# An antibody Fv against a YqcC family protein

Let's begin with the surface our antibody covers. On this YqcC family protein from Anaerobiospirillum, it is a largely hydrophobic patch of loops and helices, together with a charged stretch near the C-terminus. Nothing here comes from measurement; every structure and effect is a prediction.

Here is the target: MSKHHQHKKQHDRKAIAEHLQQLEDELHALELWGGSAKRPSDQVLAQLSPMGINEIEFHEWLEYVLVERFRELLEQELPLPDYMLVHTYAQEVYRGEWGKYRKLIGILQELDKLISIREAEQK

And here is the starting binder: VH: EVQLVQSGAEVKKPGSSVKVSCKASGYIFTIFIMHWVRQAPGQGLEWIGEIAPEWETANYNQKFKDRATLTVDKSTSTAYMELSSLRSEDTAVYYCARELGDFISMAELGIWGQGTLVTVSS VL: DIQMTQSPSSVSASVGDRVTITCKASQGIYIYIAWYQQKPGKSPKLLIYALGNRASGVPSRFSDSGSGTDFTLTISSLQPEDFATYFCQQTLSLPLTFGGGTKVEIK

Here is the predicted structure of the unmutated complex.
Amino acid sequence: MSKHHQHKKQHDRKAIAEHLQQLEDELHALELWGGSAKRPSDQVLAQLSPMGINEIEFHEWLEYVLVERFRELLEQELPLPDYMLVHTYAQEVYRGEWGKYRKLIGILQELDKLISIREAEQK
Amino acid sequence: EVQLVQSGAEVKKPGSSVKVSCKASGYIFTIFIMHWVRQAPGQGLEWIGEIAPEWETANYNQKFKDRATLTVDKSTSTAYMELSSLRSEDTAVYYCARELGDFISMAELGIWGQGTLVTVSS
Amino acid sequence: DIQMTQSPSSVSASVGDRVTITCKASQGIYIYIAWYQQKPGKSPKLLIYALGNRASGVPSRFSDSGSGTDFTLTISSLQPEDFATYFCQQTLSLPLTFGGGTKVEIK
Repeated sequence: MSKHHQHKKQHDRKAIAEHLQQLEDELHALELWGGSAKRPSDQVLAQLSPMGINEIEFHEWLEYVLVERFRELLEQELPLPDYMLVHTYAQEVYRGEWGKYRKLIGILQELDKLISIREAEQK
Repeated sequence: EVQLVQSGAEVKKPGSSVKVSCKASGYIFTIFIMHWVRQAPGQGLEWIGEIAPEWETANYNQKFKDRATLTVDKSTSTAYMELSSLRSEDTAVYYCARELGDFISMAELGIWGQGTLVTVSS
Repeated sequence: DIQMTQSPSSVSASVGDRVTITCKASQGIYIYIAWYQQKPGKSPKLLIYALGNRASGVPSRFSDSGSGTDFTLTISSLQPEDFATYFCQQTLSLPLTFGGGTKVEIK
């Protein structure tokens, strides 16, 4: 047991905020950032399936759900979710176009790592 | 349609083991945490543990850590809960439940299986 | 471990009544509470989570309030389909823990 830490992991909130900004910047570079004019209504957003599957475009879900909600939690200084695996869904969405979306997927992979601090018990 | 379908009811003797299955459909199995919760007759809800299917890593309620084993089979989108050294007080309905996964939430249990009654008697 | 103390254990009410159920956490859980409805022989159903977020398809007569350690679920006008047992749950930390439940019965 001497090699096991009993301290709970904590989120690197500064790094998460930086990667959310990188995500926004990359969506702009890909011409996928819609802005306030294209934002779905709060009613539509509240009723989405996870990741907006078959309801909105994945990049719209990234902008109006992922980025907005994490920024809200950061601003309110609330604990963040400790499990996220969005980059694997991104790989599926952009299958056949990974060259174009490589940077976007990489940013999401880093966000997944920064968010996913849920500890596993030793087996 | 997202569904979690569990294996059927079981009658077990004390000291034996039970393995309950939970087959998931309608979503990408590996991206959501699966939980197991039980409810003894007329009682409240008790969390057994959770498993992250992508990593196949589990966390357990300390009460169950020496007797419970959570596993998944990614090829069939199926989660399993095995409970060993059964006692009469393990008689309960066992549920699998998937996290909601909307990322402003934490470990809320948004989708539940139908439950599996496990009866432990001599 | 965070203990969730739910009260009352039961309440008798009529259709149209306002019903209030409370939960107290043994330590601060911020906004990270969830409420479930369970009918006899059925699985629990998520109603509200992360304070104020209704799950898809949940009627607006269900609301919650609170912060920190003290939380309340309110049914503003009880309907026949609302007779059930309700559970709170803290979602902040493992092990996940539930309140003991509140059975809402027809008067």

Numbering runs sequentially along each chain. Binder residues are marked heavy-chain or light-chain, and all others belong to the target. Each variant is made from, and compared with, the best design so far, which we call the reference.

## Around target P79 and M51

We start with light-chain Y30L, which is predicted to leave a far weaker binder. The tyrosine, in CDR-L1, rests against target L78 and P79; with leucine, no reliable binding arrangement emerges. Aromatic rings stack well on proline, and a shorter, branched side chain probably cannot supply that flat face.

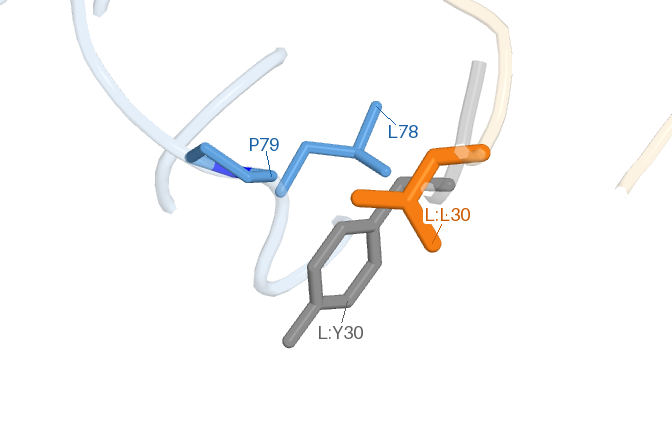
Light-chain Y30L beside target L78 and P79, with the old side chain gray, the new one orange and target residues blue. Each close-up shows one of several predicted models, with close polar atoms joined by dashes; the description keeps to bonds found in a majority of the models.

When light-chain Y32F is introduced into the reference, predicted binding is greatly weakened. This tyrosine lies against target P79 and hydrogen-bonds to its backbone. Phenylalanine lacks only the hydroxyl, yet the binder's placement becomes uncertain, suggesting that the hydrogen bond anchors this loop.

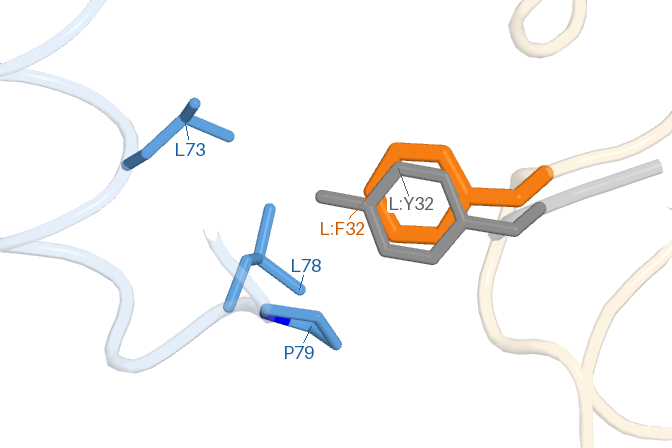
Light-chain Y32F with target L73, L78 and P79.

With heavy-chain I31Y, in CDR-H1, the modelled complex is much weaker. Isoleucine makes a hydrophobic contact with target M51, whereas the tyrosine variant cannot be placed with confidence. The larger ring may simply not fit.

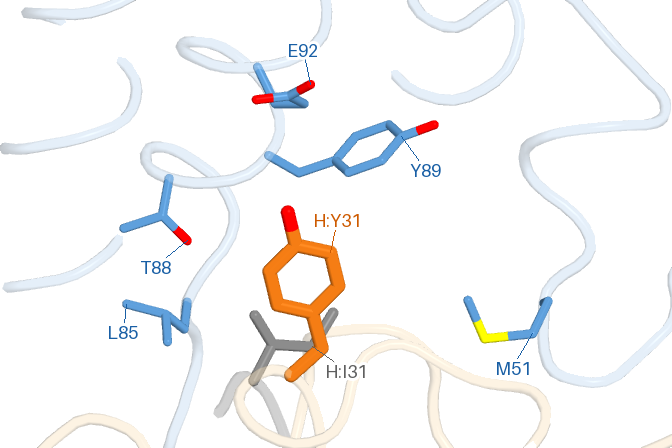
Heavy-chain I31Y among target M51, L85, T88, Y89 and E92.

## The CDR3 loops and neighbouring CDR-L1

Where heavy-chain E99D is made, computed affinity slips. The CDR-H3 glutamate forms a salt bridge with target R118, while aspartate holds no consistent contact; heavy-chain M106 also loses touch with target L80. The charge is the same, so the likely problem is reach: aspartate is one methylene shorter.

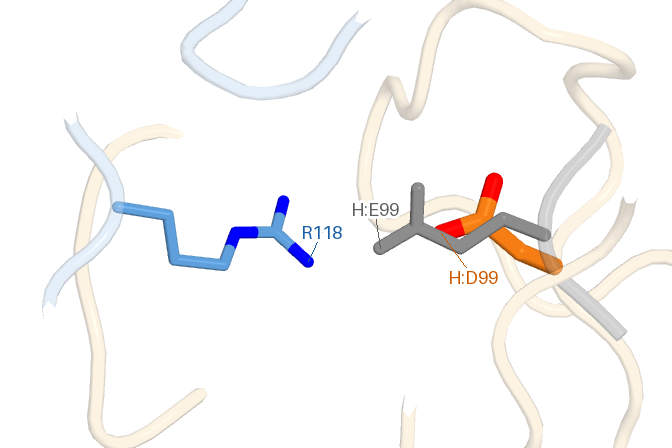
Heavy-chain E99D with target R118.

Light-chain L92A, in CDR-L3, gives what is expected to be a much weaker binder. Leucine sits against target P79, and trimming it to a methyl group leaves no dependable model of the complex. That proline seems to need hydrophobic cover from this loop too.

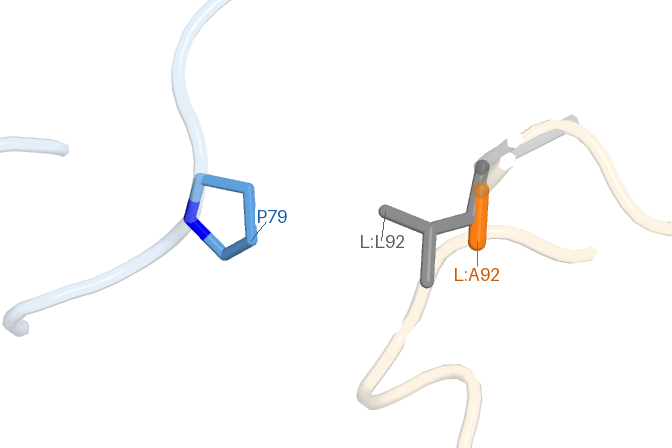
Light-chain L92A near target P79, with the variant laid onto the earlier design's pose.

When heavy-chain S105K enters the reference, predicted binding falls sharply. This CDR-H3 serine only grazes target P81, and with lysine the binding arrangement is unresolved. Losing so light a contact explains little; perhaps a long, charged side chain is hard to accommodate here.

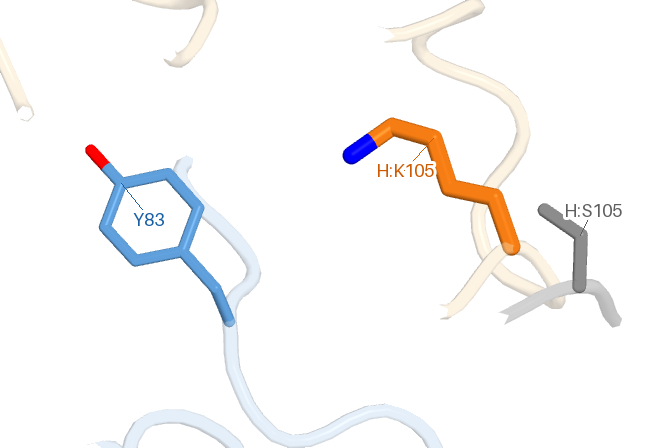
Heavy-chain S105K with target Y83.

Back in CDR-L1, light-chain Y32V makes the modelled complex far weaker. Valine has neither the ring that covers target P79 nor the hydroxyl that reaches its backbone, and again the placement is unreliable. Taken with the phenylalanine variant, this suggests that hydrophobicity alone is not enough.

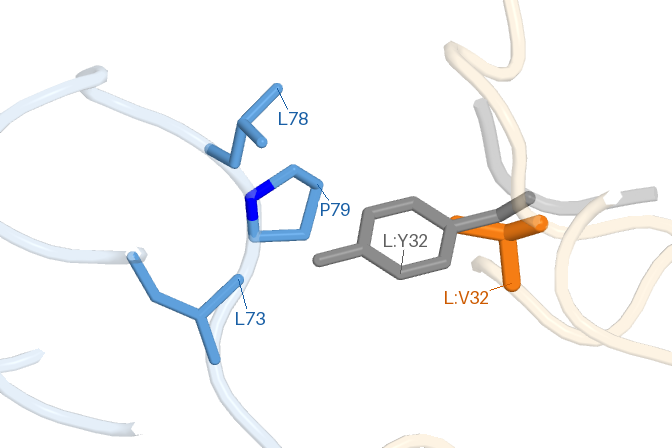
Light-chain Y32V alongside target L73, L78 and P79.

## The CDR2 loops, facing target Y83 and R69

Where heavy-chain W55E is made, predicted affinity climbs. The CDR-H2 tryptophan, for all its size, merely brushes target Y83. Glutamate both lies against that tyrosine and hydrogen-bonds to it, plausibly because a carboxylate is a good acceptor for a phenolic hydroxyl. This variant becomes the reference.

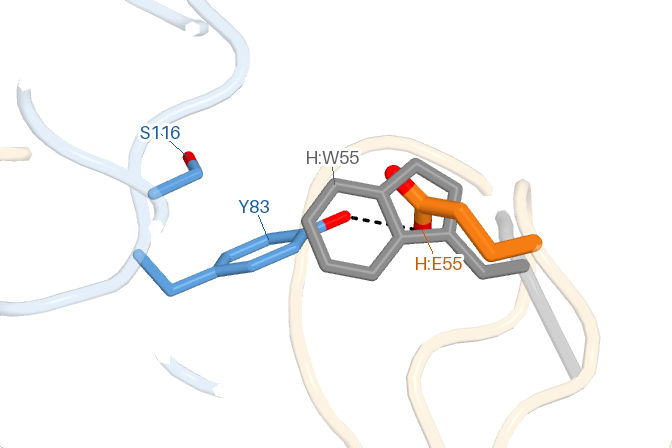
Heavy-chain W55E with target Y83 and S116.

Light-chain A50P, in CDR-L2, is predicted to leave a weaker binder. Alanine skims target R69, and proline makes no lasting contact. Elsewhere, heavy-chain I104 picks up target L73, while heavy-chain I33 loses target R118. Proline's constrained backbone may disturb the neighbouring loops, and we keep alanine.

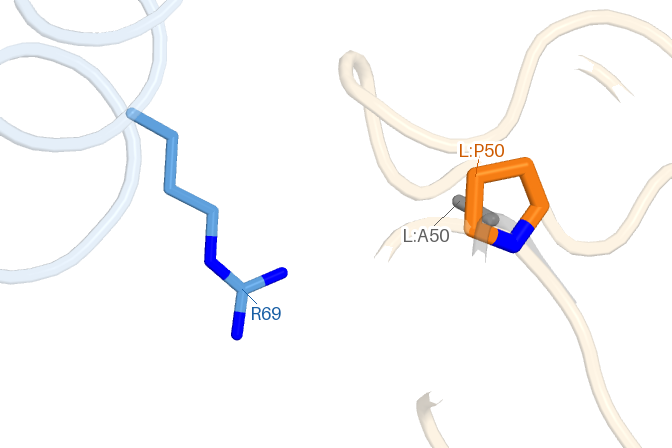
Light-chain A50P with target R69.

## The hydrophobic patch and the C-terminal stretch

When heavy-chain F103L is introduced into the reference, computed binding is essentially unchanged. The CDR-H3 phenylalanine touches target M51, W61, M84, L85 and V86. Leucine keeps W61 and M84 and trades the rest for target L66 and F70, while heavy-chain I104 loses its contact with F70. The patch apparently accepts either hydrophobic shape, and the reference retains phenylalanine.

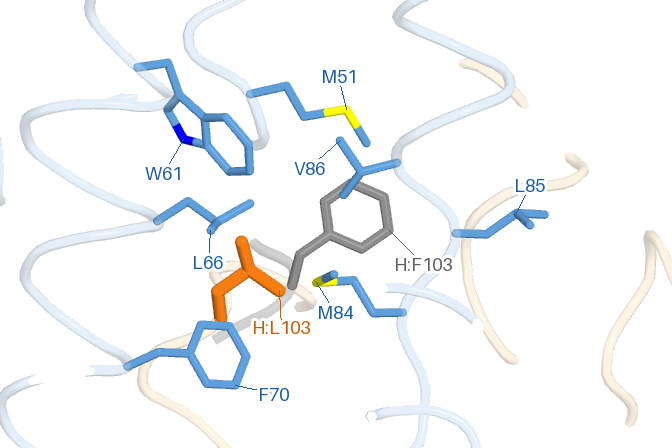
Heavy-chain F103L among target M51, W61, L66, F70, M84, L85 and V86.

With heavy-chain T57R, in CDR-H2, the modelled complex is tighter. Arginine preserves threonine's contact with target A120 and adds a hydrogen bond to the backbone of target R118. Meanwhile, heavy-chain N59 gains a hydrogen bond to the A120 backbone, and light-chain L94 meets R118. Pairing arginines may sound unfavourable, but the partner here is backbone, which a long hydrogen-bond donor can probably reach more easily. We carry this forward alongside heavy-chain W55E.

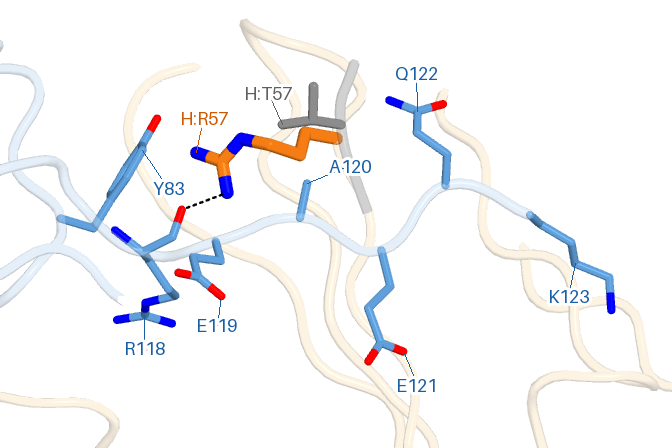
Heavy-chain T57R with target Y83 and the stretch from R118 to K123.

Where heavy-chain M106V is made, expected affinity drops steeply. Methionine, in CDR-H3, lies along target P79, L80 and P81. Valine gives up that packing, and its backbone hydrogen-bonds to target R118 instead. Heavy-chain F103 gains target F70, but heavy-chain N59 loses its bond to target A120. A short, branched side chain presumably cannot follow the target loop as flexible methionine does.

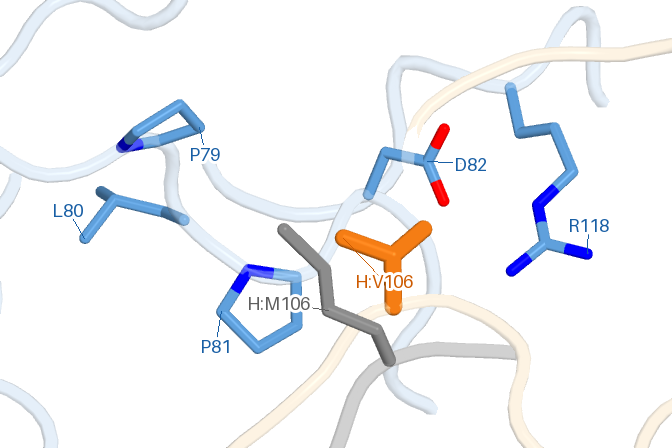
Heavy-chain M106V with target P79, L80, P81, D82 and R118.

## Around target R69 and W61

Light-chain A50Y leaves a far weaker binder in the prediction. In the current reference the alanine has no persistent target contact, and tyrosine finds none either, although heavy-chain F103 gains target R69 and F70. The contacts don't explain this outcome. Together with the proline variant, it hints that the position suits a small residue with an unconstrained backbone.

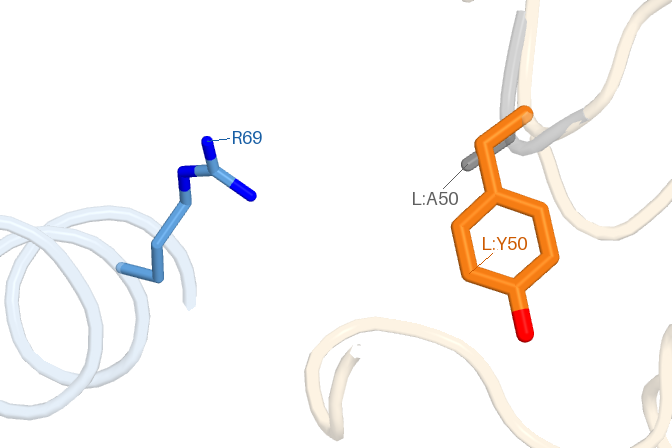
Light-chain A50Y with target R69.

When heavy-chain D102P is introduced into the reference, predicted binding improves. This CDR-H3 aspartate forms a salt bridge with target R69 in the starting design, but has no stable partner in the current reference. Proline settles against target W61, and the binder shifts on the target. Heavy-chain I31 moves from target M51 to Y89, heavy-chain E55 gains target L85, and heavy-chain F103 gains target F58. Heavy-chain I33 loses target R118, and heavy-chain N59 its bond to the A120 backbone.

Exchanging an unpaired charge for a rigid, nonpolar ring plausibly suits the tryptophan, though we cannot separate that contact from the wider rearrangement. This mutation is kept.

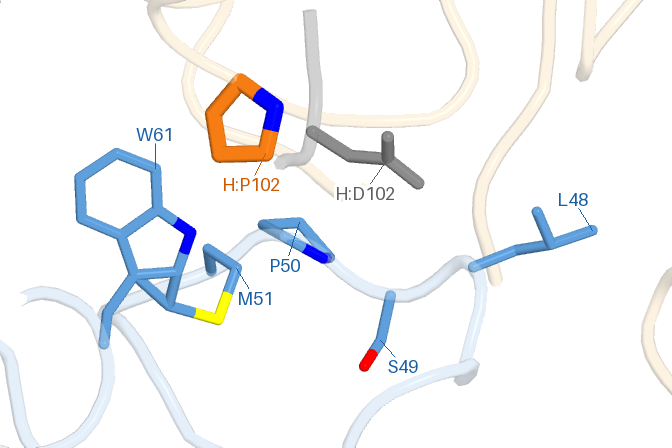
Heavy-chain D102P with target L48, S49, P50, M51 and W61.

## The whole interface

The best design in the series combines heavy-chain W55E, T57R and D102P, and is predicted to bind far better than the start.

Its sequence is: VH: EVQLVQSGAEVKKPGSSVKVSCKASGYIFTIFIMHWVRQAPGQGLEWIGEIAPEEERANYNQKFKDRATLTVDKSTSTAYMELSSLRSEDTAVYYCARELGPFISMAELGIWGQGTLVTVSS VL: DIQMTQSPSSVSASVGDRVTITCKASQGIYIYIAWYQQKPGKSPKLLIYALGNRASGVPSRFSDSGSGTDFTLTISSLQPEDFATYFCQQTLSLPLTFGGGTKVEIK

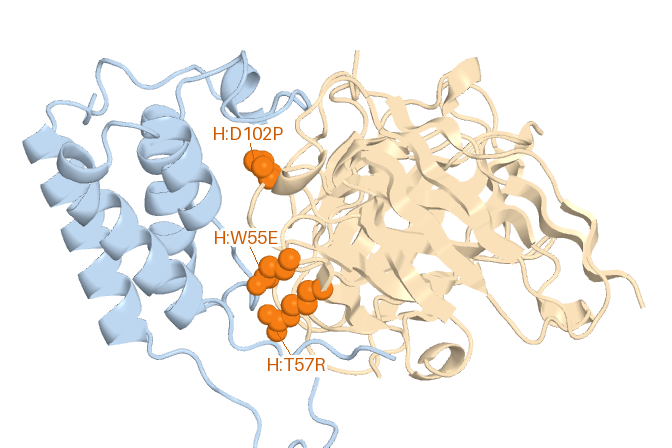
The whole final complex, with the target pale blue, the binder pale orange and side chains that differ from the start as orange spheres.

So what does this target want? Along target L78 to P81, the predictions favor generous cover: tyrosines at light-chain 30 and 32, the latter bonding to backbone, leucine at light-chain 92 and methionine at heavy-chain 106. Around target W61, they favor proline at heavy-chain 102 and a sizeable hydrophobic residue at heavy-chain 103, where leucine matches phenylalanine, at least before the binder shifts.

Toward target Y83 and R118, they favor polar side chains with enough reach: glutamates at heavy-chain 55 and 99, and arginine at heavy-chain 57. And they argue against trimming the residues around target P79, or placing tyrosine at heavy-chain 31, lysine at heavy-chain 105, or proline or tyrosine at light-chain 50.